Mutating a minibinder against a DUF4375 protein

The target is a DUF4375 domain-containing protein from Campylobacterota. Its binding site spans helices and loops, where aromatic and aliphatic side chains lie among charged ones. The binder is an 80-residue minibinder. All structures and binding effects described here are computed predictions, not measurements.

Target sequence: MDINFDDLKKEFDALKSAQDFKEEACEIGCDEGEELGFIETIQKYMLAPANCGVYFSRLDIKVIGLLIGEDVQVRERKRMLRDILRSITNQEEFGAFMEAVEETANQKIAVYDELGRHFPHSKEIFDEKKEKFEGFEKILRNIYNDFQGVENLL

Starting binder sequence: MESKAAIIERKVIKLLKEFVDKFENDKDEKALIEIALFALDILYKYTHPSRSALRALAKAFVPSPISERVEEKLDKYEKE

Predicted structure:
């Protein structure tokens, strides 16, 4: 059984080049400059699979919004997530967001143990992804515990 | 020092993970599907995994919901 690793590498490199994965210096949109602490924190983790272990698609984010009663326009993930998080005004609503995030991610997280068995030479990759999501859940729990909402509206 | 199949498995899944970890922008969603389809095909041809293994991999790396293209590819492997 002969495999051409050069062909494999060429295919991956061609797909990477076509997708322009070079780091873009500019923050496209320029809407992140605002000092909304918990929103910025959640965006940093939730939008980067390297940080939370899970890729959340635009559909996933749309569904999360619908689960908490917020029907956001499908667009850039950062803006969709911002619009959802800006709608949250109290701890109970943030709890609903946390549950929606966990429900949406559960299918992927549940599969990582199965993948470690199927692909034993890559088990540590899947274990690492599980650990990263658990870390993100802790961050969400900390935000929940400190969430006070907007009580001074009178 | 491992079998050729084990080496291919490790390299392909590592490359897929590295690509996904660099995914930060929504414009890459279609590319993620194409990379996943490519990785599934290589693993199927050279490591002979069960269909359940490939479907589990798709669930972990392909944006939800799994597109018709990915479902068709998985179904095709079962027929062959």
């Amino acid at each position: 059984m002969d495999i051409n690793f050069d062909d494999l590498k060429k295919e991956f490199d061609a797909l990477k080049s076509a997708q322009d994965f070079k780091e873009e210096a500019c923050e496209i949109g320029c809407d992140e400059g605002e000092e909304l602490g918990f929103i910025e924190t959640i965006q940093k983790y939730m939008l980067a699979p390297a940080n939370c272990g899970v890729y959340f698609s635009r559909l996933d984010i749309k569904v999360i919004g619908l689960l908490i009663g917020e029907d956001v326009q499908v667009r850039e993930r950062k803006r969709m997530l911002r619009d959802i998080l800006r709608s949250i005004t109290n701890q109970e609503e943030f709890g609903a967001f946390m549950e929606a995030v966990e429900e949406t991610a559960n299918q992927k997280i549940a599969v990582y143990d199965e993948l470690g068995r199927h692909f034993p030479h890559s088990k540590e990759i899947f274990d690492e992804k599980k650990e990263k999501f658990e870390g993100f859940e802790k961050i969400l729990r900390n935000i929940y515990n400190d969430f006070q909402g907007v009580e001074n509206l009178l | 020092m491992e079998s050729k199949a084990a080496i291919i498995e490790r390299k392909v899944i590592k490359l897929l993970k590295e690509f996904v970890d660099k995914f930060e922008n929504d414009k890459d969603e279609k590319a993620l599907i194409e990379i996943a389809l490519f990785a599934l095909d290589i693993l199927y041809k050279y490591t002979h995994p069960s269909r359940s293994a490939l479907r589990a991999l798709a669930k972990a790396f392909v944006p939800s919901p799994i597109s018709e293209r990915v479902e068709e590819k998985l179904d095709k492997y079962e027929k062959e």

Each round mutates the binder and compares it with the baseline, the best design so far, which is initially the starting sequence.

Does K to H at position 17 make the binder–target association less stable? No, predicted stability is about the same, and the baseline stands. In helix 1, lysine rests against target I125. Histidine keeps that contact and hydrogen-bonds to target K129, while binder D21 gains a salt bridge to target K132, with no evident net benefit.

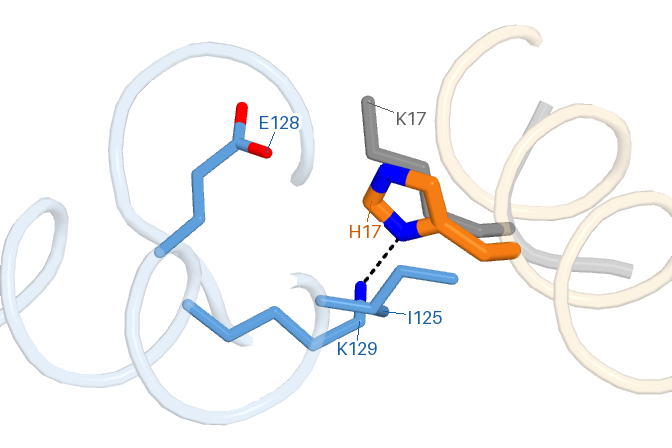
K to H at position 17, with the old side chain gray, the new one orange and target I125, E128 and K129 blue. These views use one predicted model apiece and draw its polar contacts as dashes; the text follows the consensus of the predictions, so the two can differ.

Does F to L at position 38 improve complementarity with the target? No, modelled binding is unchanged, so phenylalanine stays. Either side chain in this helix 2 position meets target L8, E11 and F12, suggesting that the aromatic ring is dispensable.

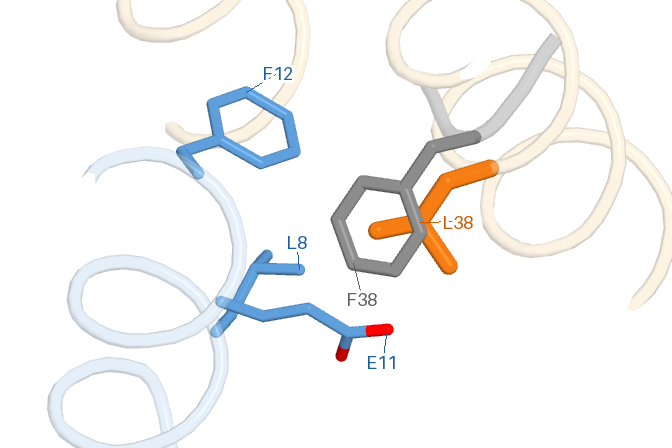
F to L at position 38, beside target L8, E11 and F12.

Does I to T at position 13 reduce the binder's affinity? Yes, predicted affinity decreases, and the mutation is dropped. Isoleucine in helix 1 nestles against target F119, S122 and F126. Threonine hydrogen-bonds to target S122 and touches I125 and F126, but loses F119. A new hydrogen bond apparently cannot repay the loss of hydrophobic surface against this aromatic patch.

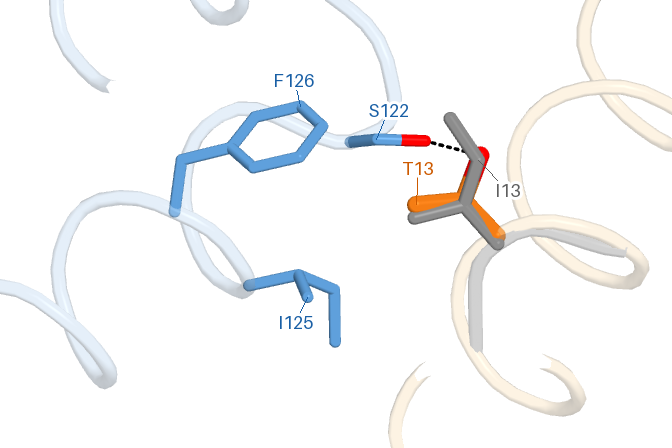
I to T at position 13, with target S122, I125 and F126 and the old binder laid onto the new pose.

How does A to I at position 31 look for binding? Unremarkable, with predicted binding unchanged and alanine retained. Alanine in helix 2 touches target Q19, whereas isoleucine finds no lasting partner despite its greater size. That contact probably contributes little.

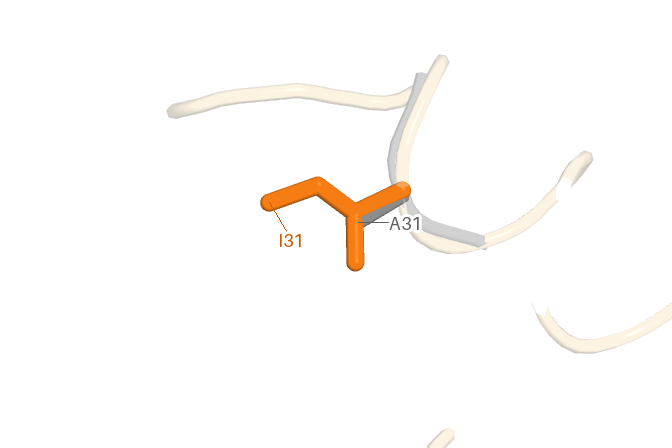
A to I at position 31, with the old binder overlaid on the new pose and no target residue near enough to draw.

True or false: relative to the baseline, F to L at position 61 would favor binding. False; it is predicted to disfavor binding and is discarded. The helix 3 phenylalanine lies against target F126 and K129, while leucine makes no consistent contact. Binder P63 also leaves target Y55, and binder S64 loses its backbone hydrogen bond to target S57. The ring may both fill space and position the following loop.

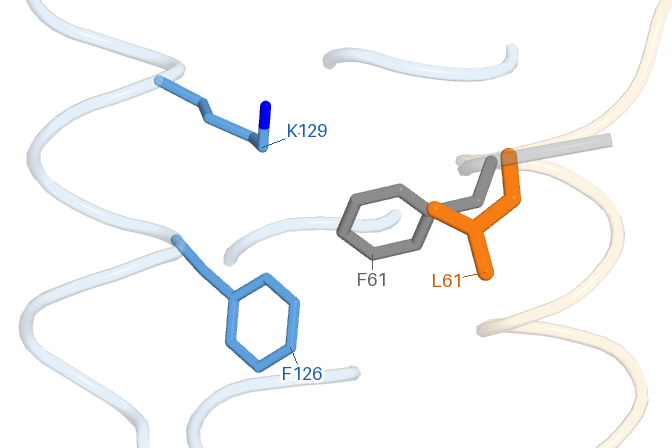
F to L at position 61, beside target F126 and K129.

Could R to A at position 10 give the binder a tighter hold? No, the modelled hold stays similar, and arginine remains. Both residues only graze target H121 and S122 from helix 1. Neighboring binder E9 loses its packing and hydrogen bond with target H121, at no apparent cost.

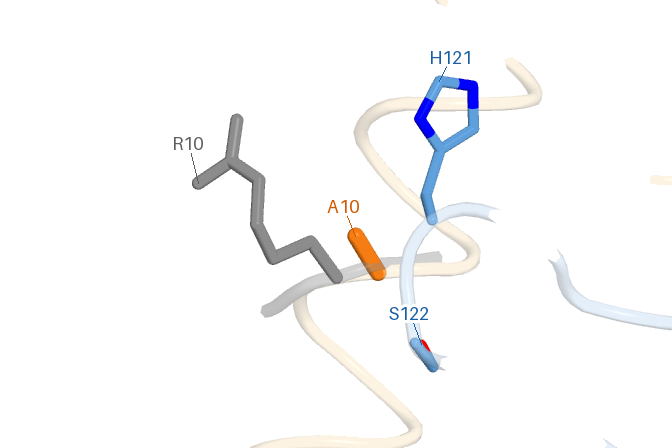
R to A at position 10, near target H121 and S122.

Does A to P at position 56 make the association less stable? No, computed stability is about the same, and the baseline is kept. Proline preserves alanine's contacts with target E114 and L115 and adds V111, which binder K59 releases. Proline often disrupts helices, but this spot in helix 3 seems to tolerate it.

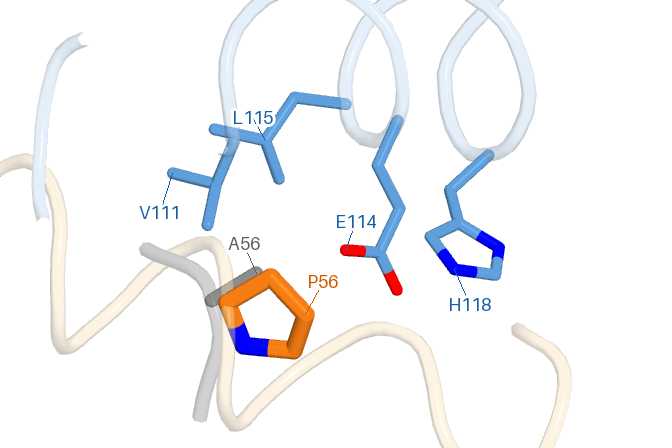
A to P at position 56, with target V111, E114, L115 and H118.

Does F to M at position 23 improve complementarity at the interface? Yes, predicted binding improves, and this becomes the baseline. Both loop residues lean on target Y55. With methionine, binder E29 hydrogen-bonds to that tyrosine, and binder S50 and S52 to target H118. Some contacts with target I3 and F5 disappear, as does binder E24's backbone bond to target R77. The flexible side chain may let the surrounding interface settle more comfortably.

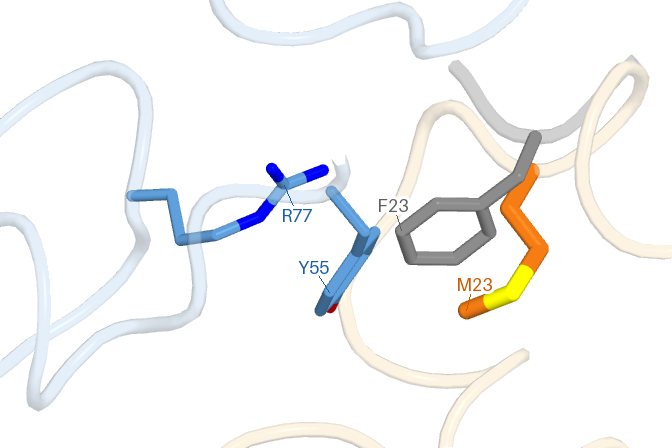
F to M at position 23, beside target Y55 and R77.

Does E to R at position 24 reduce affinity for the target? No, predicted affinity seems steady, and glutamate stays. This loop residue only skims target L47, A48 and R77. Arginine hydrogen-bonds to target R77 through its backbone, an interaction that needs no particular side-chain charge.

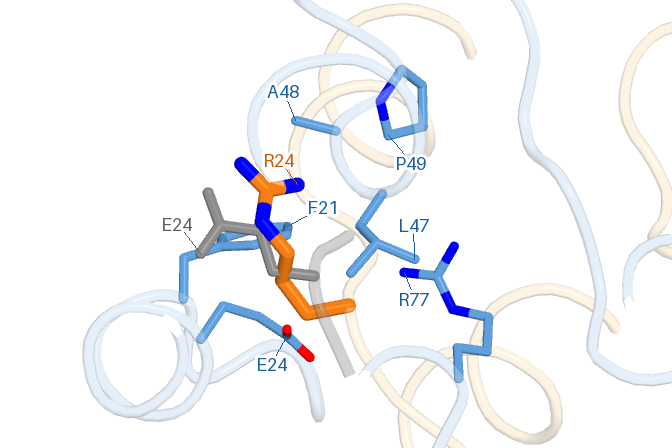
E to R at position 24, with target residues including L47, A48, P49 and R77.

How do D to E at position 28 and L to K at position 57 together look for binding? Very poor; predicted binding deteriorates sharply, and neither is kept. Binder D28 in helix 2 only brushes target Q19, whereas binder L57 in helix 3 sits against target L115 and F119. The variant cannot be placed reliably, so its contacts are unknown. Burying lysine's charge in a hydrophobic patch is the likelier cause, though the mutations are not tested separately.

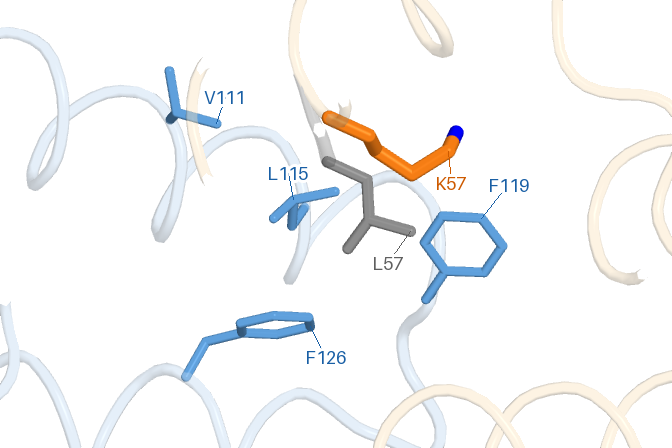
L to K at position 57, with target V111, L115, F119 and F126.

True or false: K to W at position 14 together with A to T at position 31 would favor binding. False; computed binding is unaffected, and both are set aside. Tryptophan in helix 1 makes fuller contact with target I125 than lysine does. Threonine, replacing a now unengaged alanine, meets target L15 and hydrogen-bonds to target Q19. Binder S50 and S52 lose their bonds to target H118, perhaps offsetting these gains.

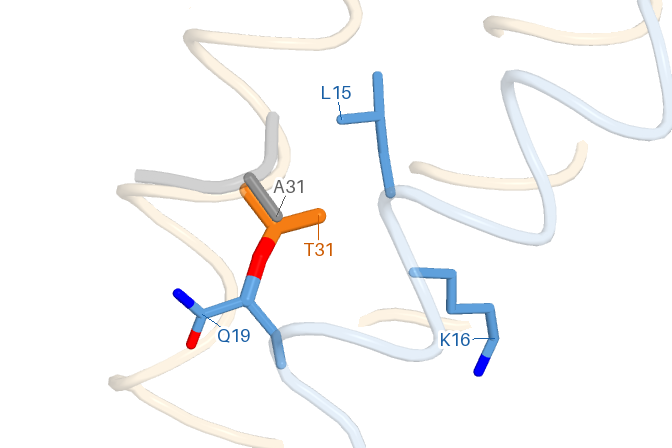
A to T at position 31, beside target L15, K16 and Q19.

Could S to D at position 50 tighten the hold on the target? No, the expected hold stays similar, so serine remains. Serine in this loop hydrogen-bonds to target H118, while aspartate simply rests against it. Added contacts elsewhere with target I3, F5 and L8 bring no net advantage.

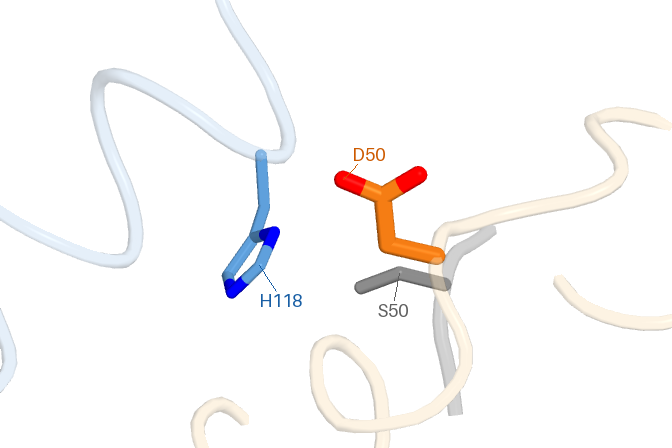
S to D at position 50, beside target H118.

Does D to E at position 26 make the association less stable? No, the modelled association becomes more stable, and the mutation joins the baseline. Aspartate in helix 2 touches target E76 and R77, forming a salt bridge with the arginine and a hydrogen bond to its backbone. Glutamate keeps these and also reaches target R58, while binder L43 gains contact with target F119. The extra methylene plausibly fits the acid better to this arginine-bearing surface.

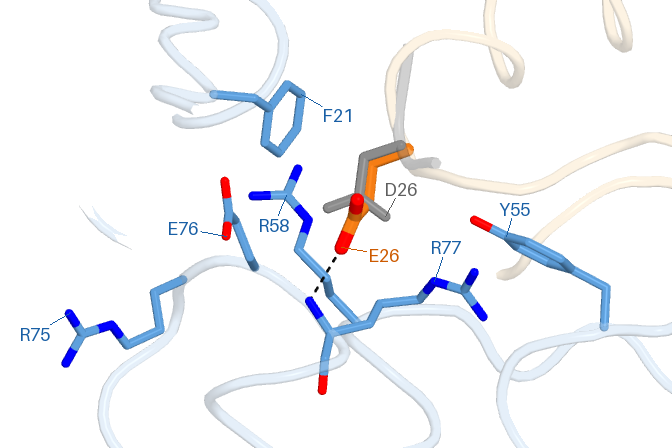
D to E at position 26, with target residues including R58, E76 and R77 and the old binder laid onto the new pose.

Does E to R at position 24 improve complementarity on this new baseline? No, predicted binding is unchanged, and the mutation is left out. Here glutamate and arginine both hydrogen-bond to target R77 through their backbone, which may explain why reversing the charge matters so little.

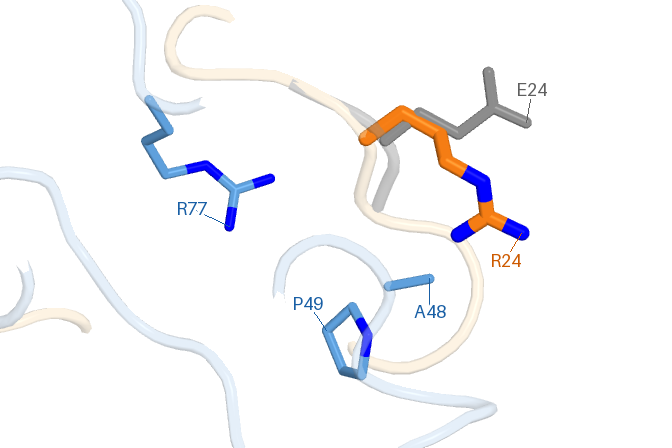
E to R at position 24, near target A48, P49 and R77.

Does E to P at position 26 reduce the binder's affinity? Yes, computed affinity decreases, so glutamate stays. Proline retains only the contact with target R58, giving up E76 and every interaction with R77. The pose shifts, and new contacts with target F5 and F12 do not rescue it. Proline has neither a negative charge nor a backbone NH, so it is probably ill suited to this polar site.

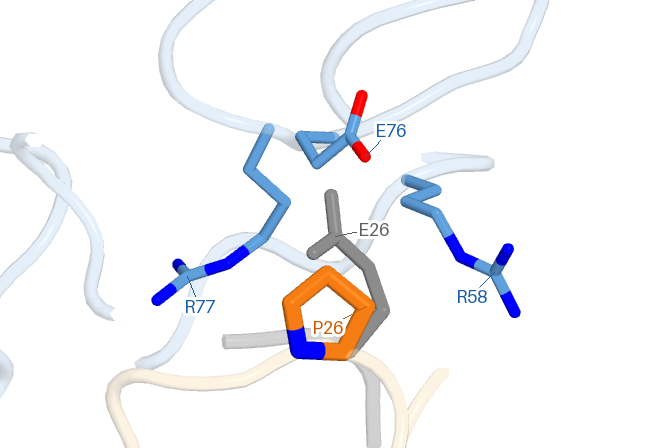
E to P at position 26, with target R58, E76 and R77 and the old binder overlaid on the new pose.

How does E to V at position 9 look for binding? Very poor; predicted binding deteriorates greatly, and the baseline stands. Glutamate in helix 1 lies against target F119 and H121 and hydrogen-bonds to the backbone of target H121 and S122. No dependable arrangement emerges for the variant. Valine's short, nonpolar side chain cannot accept such bonds, which likely removes an anchor.

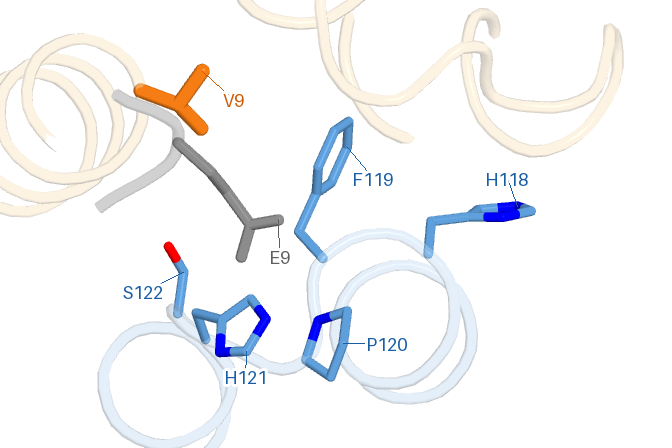
E to V at position 9, with target H118 through S122 and the variant laid onto the earlier design's pose.

True or false: V to H at position 20 together with N to T at position 25 would favor binding. True, according to the prediction, and both enter the baseline. Valine in helix 1 touches only target P49; histidine also reaches target V54, Y55 and K129, hydrogen-bonding to the lysine. Loop position 25 remains at the fringe of target Y55 and R77. Histidine's larger, polar ring offers a plausible explanation, but neither mutation can be credited alone.

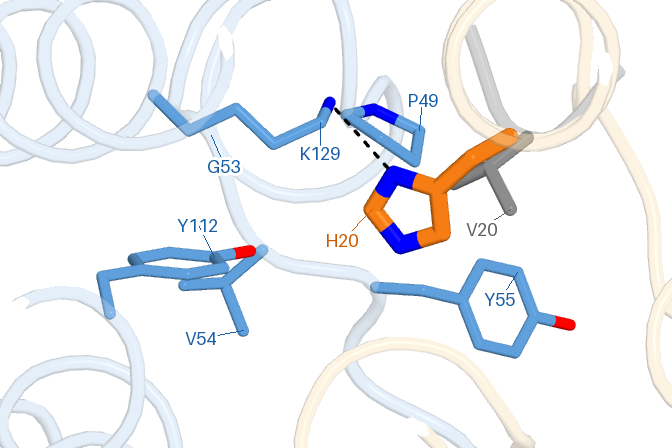
V to H at position 20, with target residues including P49, V54, Y55 and K129.

Could K to R at position 59 give the binder a tighter hold? No, the predicted hold stays similar, and lysine is retained. Both long, positive side chains reach from helix 3 to target V111, so the exchange seems to offer nothing new.

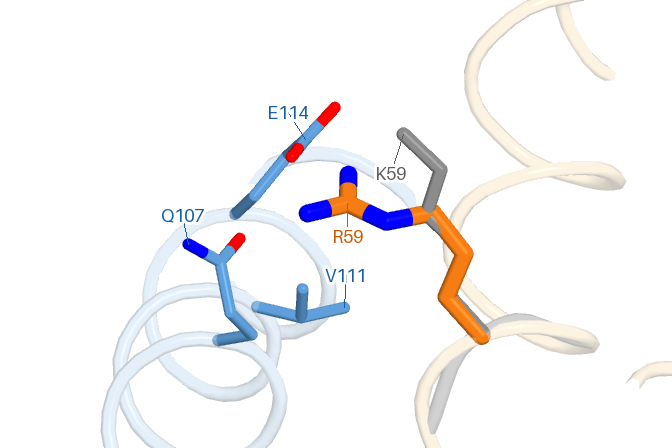
K to R at position 59, with target Q107, V111 and E114 and the old binder laid onto the new pose.

Does E to R at position 24 make the current baseline's association less stable? No, modelled stability is about the same, and glutamate stays. Arginine keeps the backbone bond to target R77 and adds contact with target A48. Binder E26 gains a salt bridge to target R58 but leaves target E76, and binder K22 approaches the like charge of target K16. These changes may cancel out.

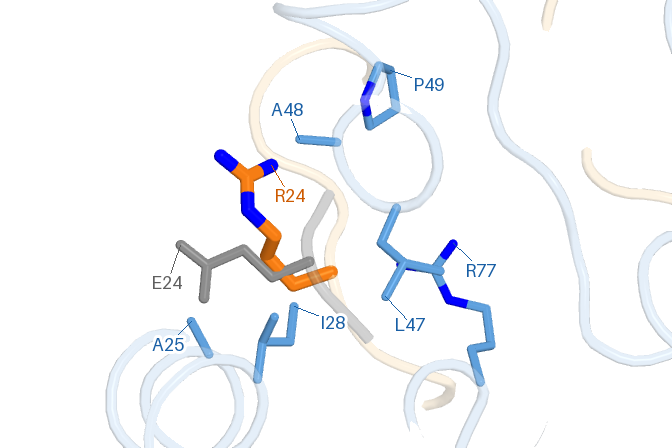
E to R at position 24, with target residues including A48, P49 and R77 and the old binder overlaid on the new pose.

The best design overall carries V to H at position 20, F to M at position 23, N to T at position 25 and D to E at position 26. It is predicted to bind far better than the start, and its interface is modelled with confidence.

Final binder sequence: MESKAAIIERKVIKLLKEFHDKMETEKDEKALIEIALFALDILYKYTHPSRSALRALAKAFVPSPISERVEEKLDKYEKE

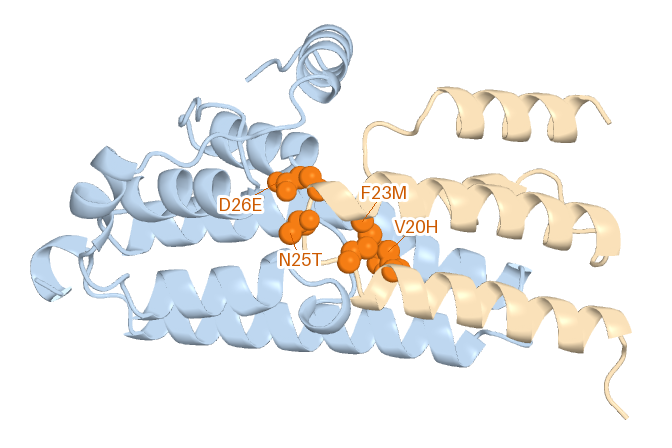
The whole final complex, with the target pale blue, the binder pale orange and side chains that differ from the start as orange spheres.

The predictions favor a binder that covers the target's hydrophobic patch around L115, F119 and F126, using isoleucine at binder position 13, leucine at 57 and phenylalanine at 61. They also favor glutamate at binder position 9, bonding to the backbone of target H121 and S122, and at 26, beside target R58 and R77. Around target P49 and Y55, they prefer a flexible methionine at binder position 23 and histidine at 20, the latter tested only with threonine at 25.

Binder positions 10, 17, 24, 31, 38, 50, 56 and 59 tolerate the substitutions tried without predicted gain, so an added contact alone is a weak guide. The changes to avoid, by these predictions, are a smaller polar residue at 13, loss of the ring at 61, valine at 9, proline at 26 and probably a buried charge at 57.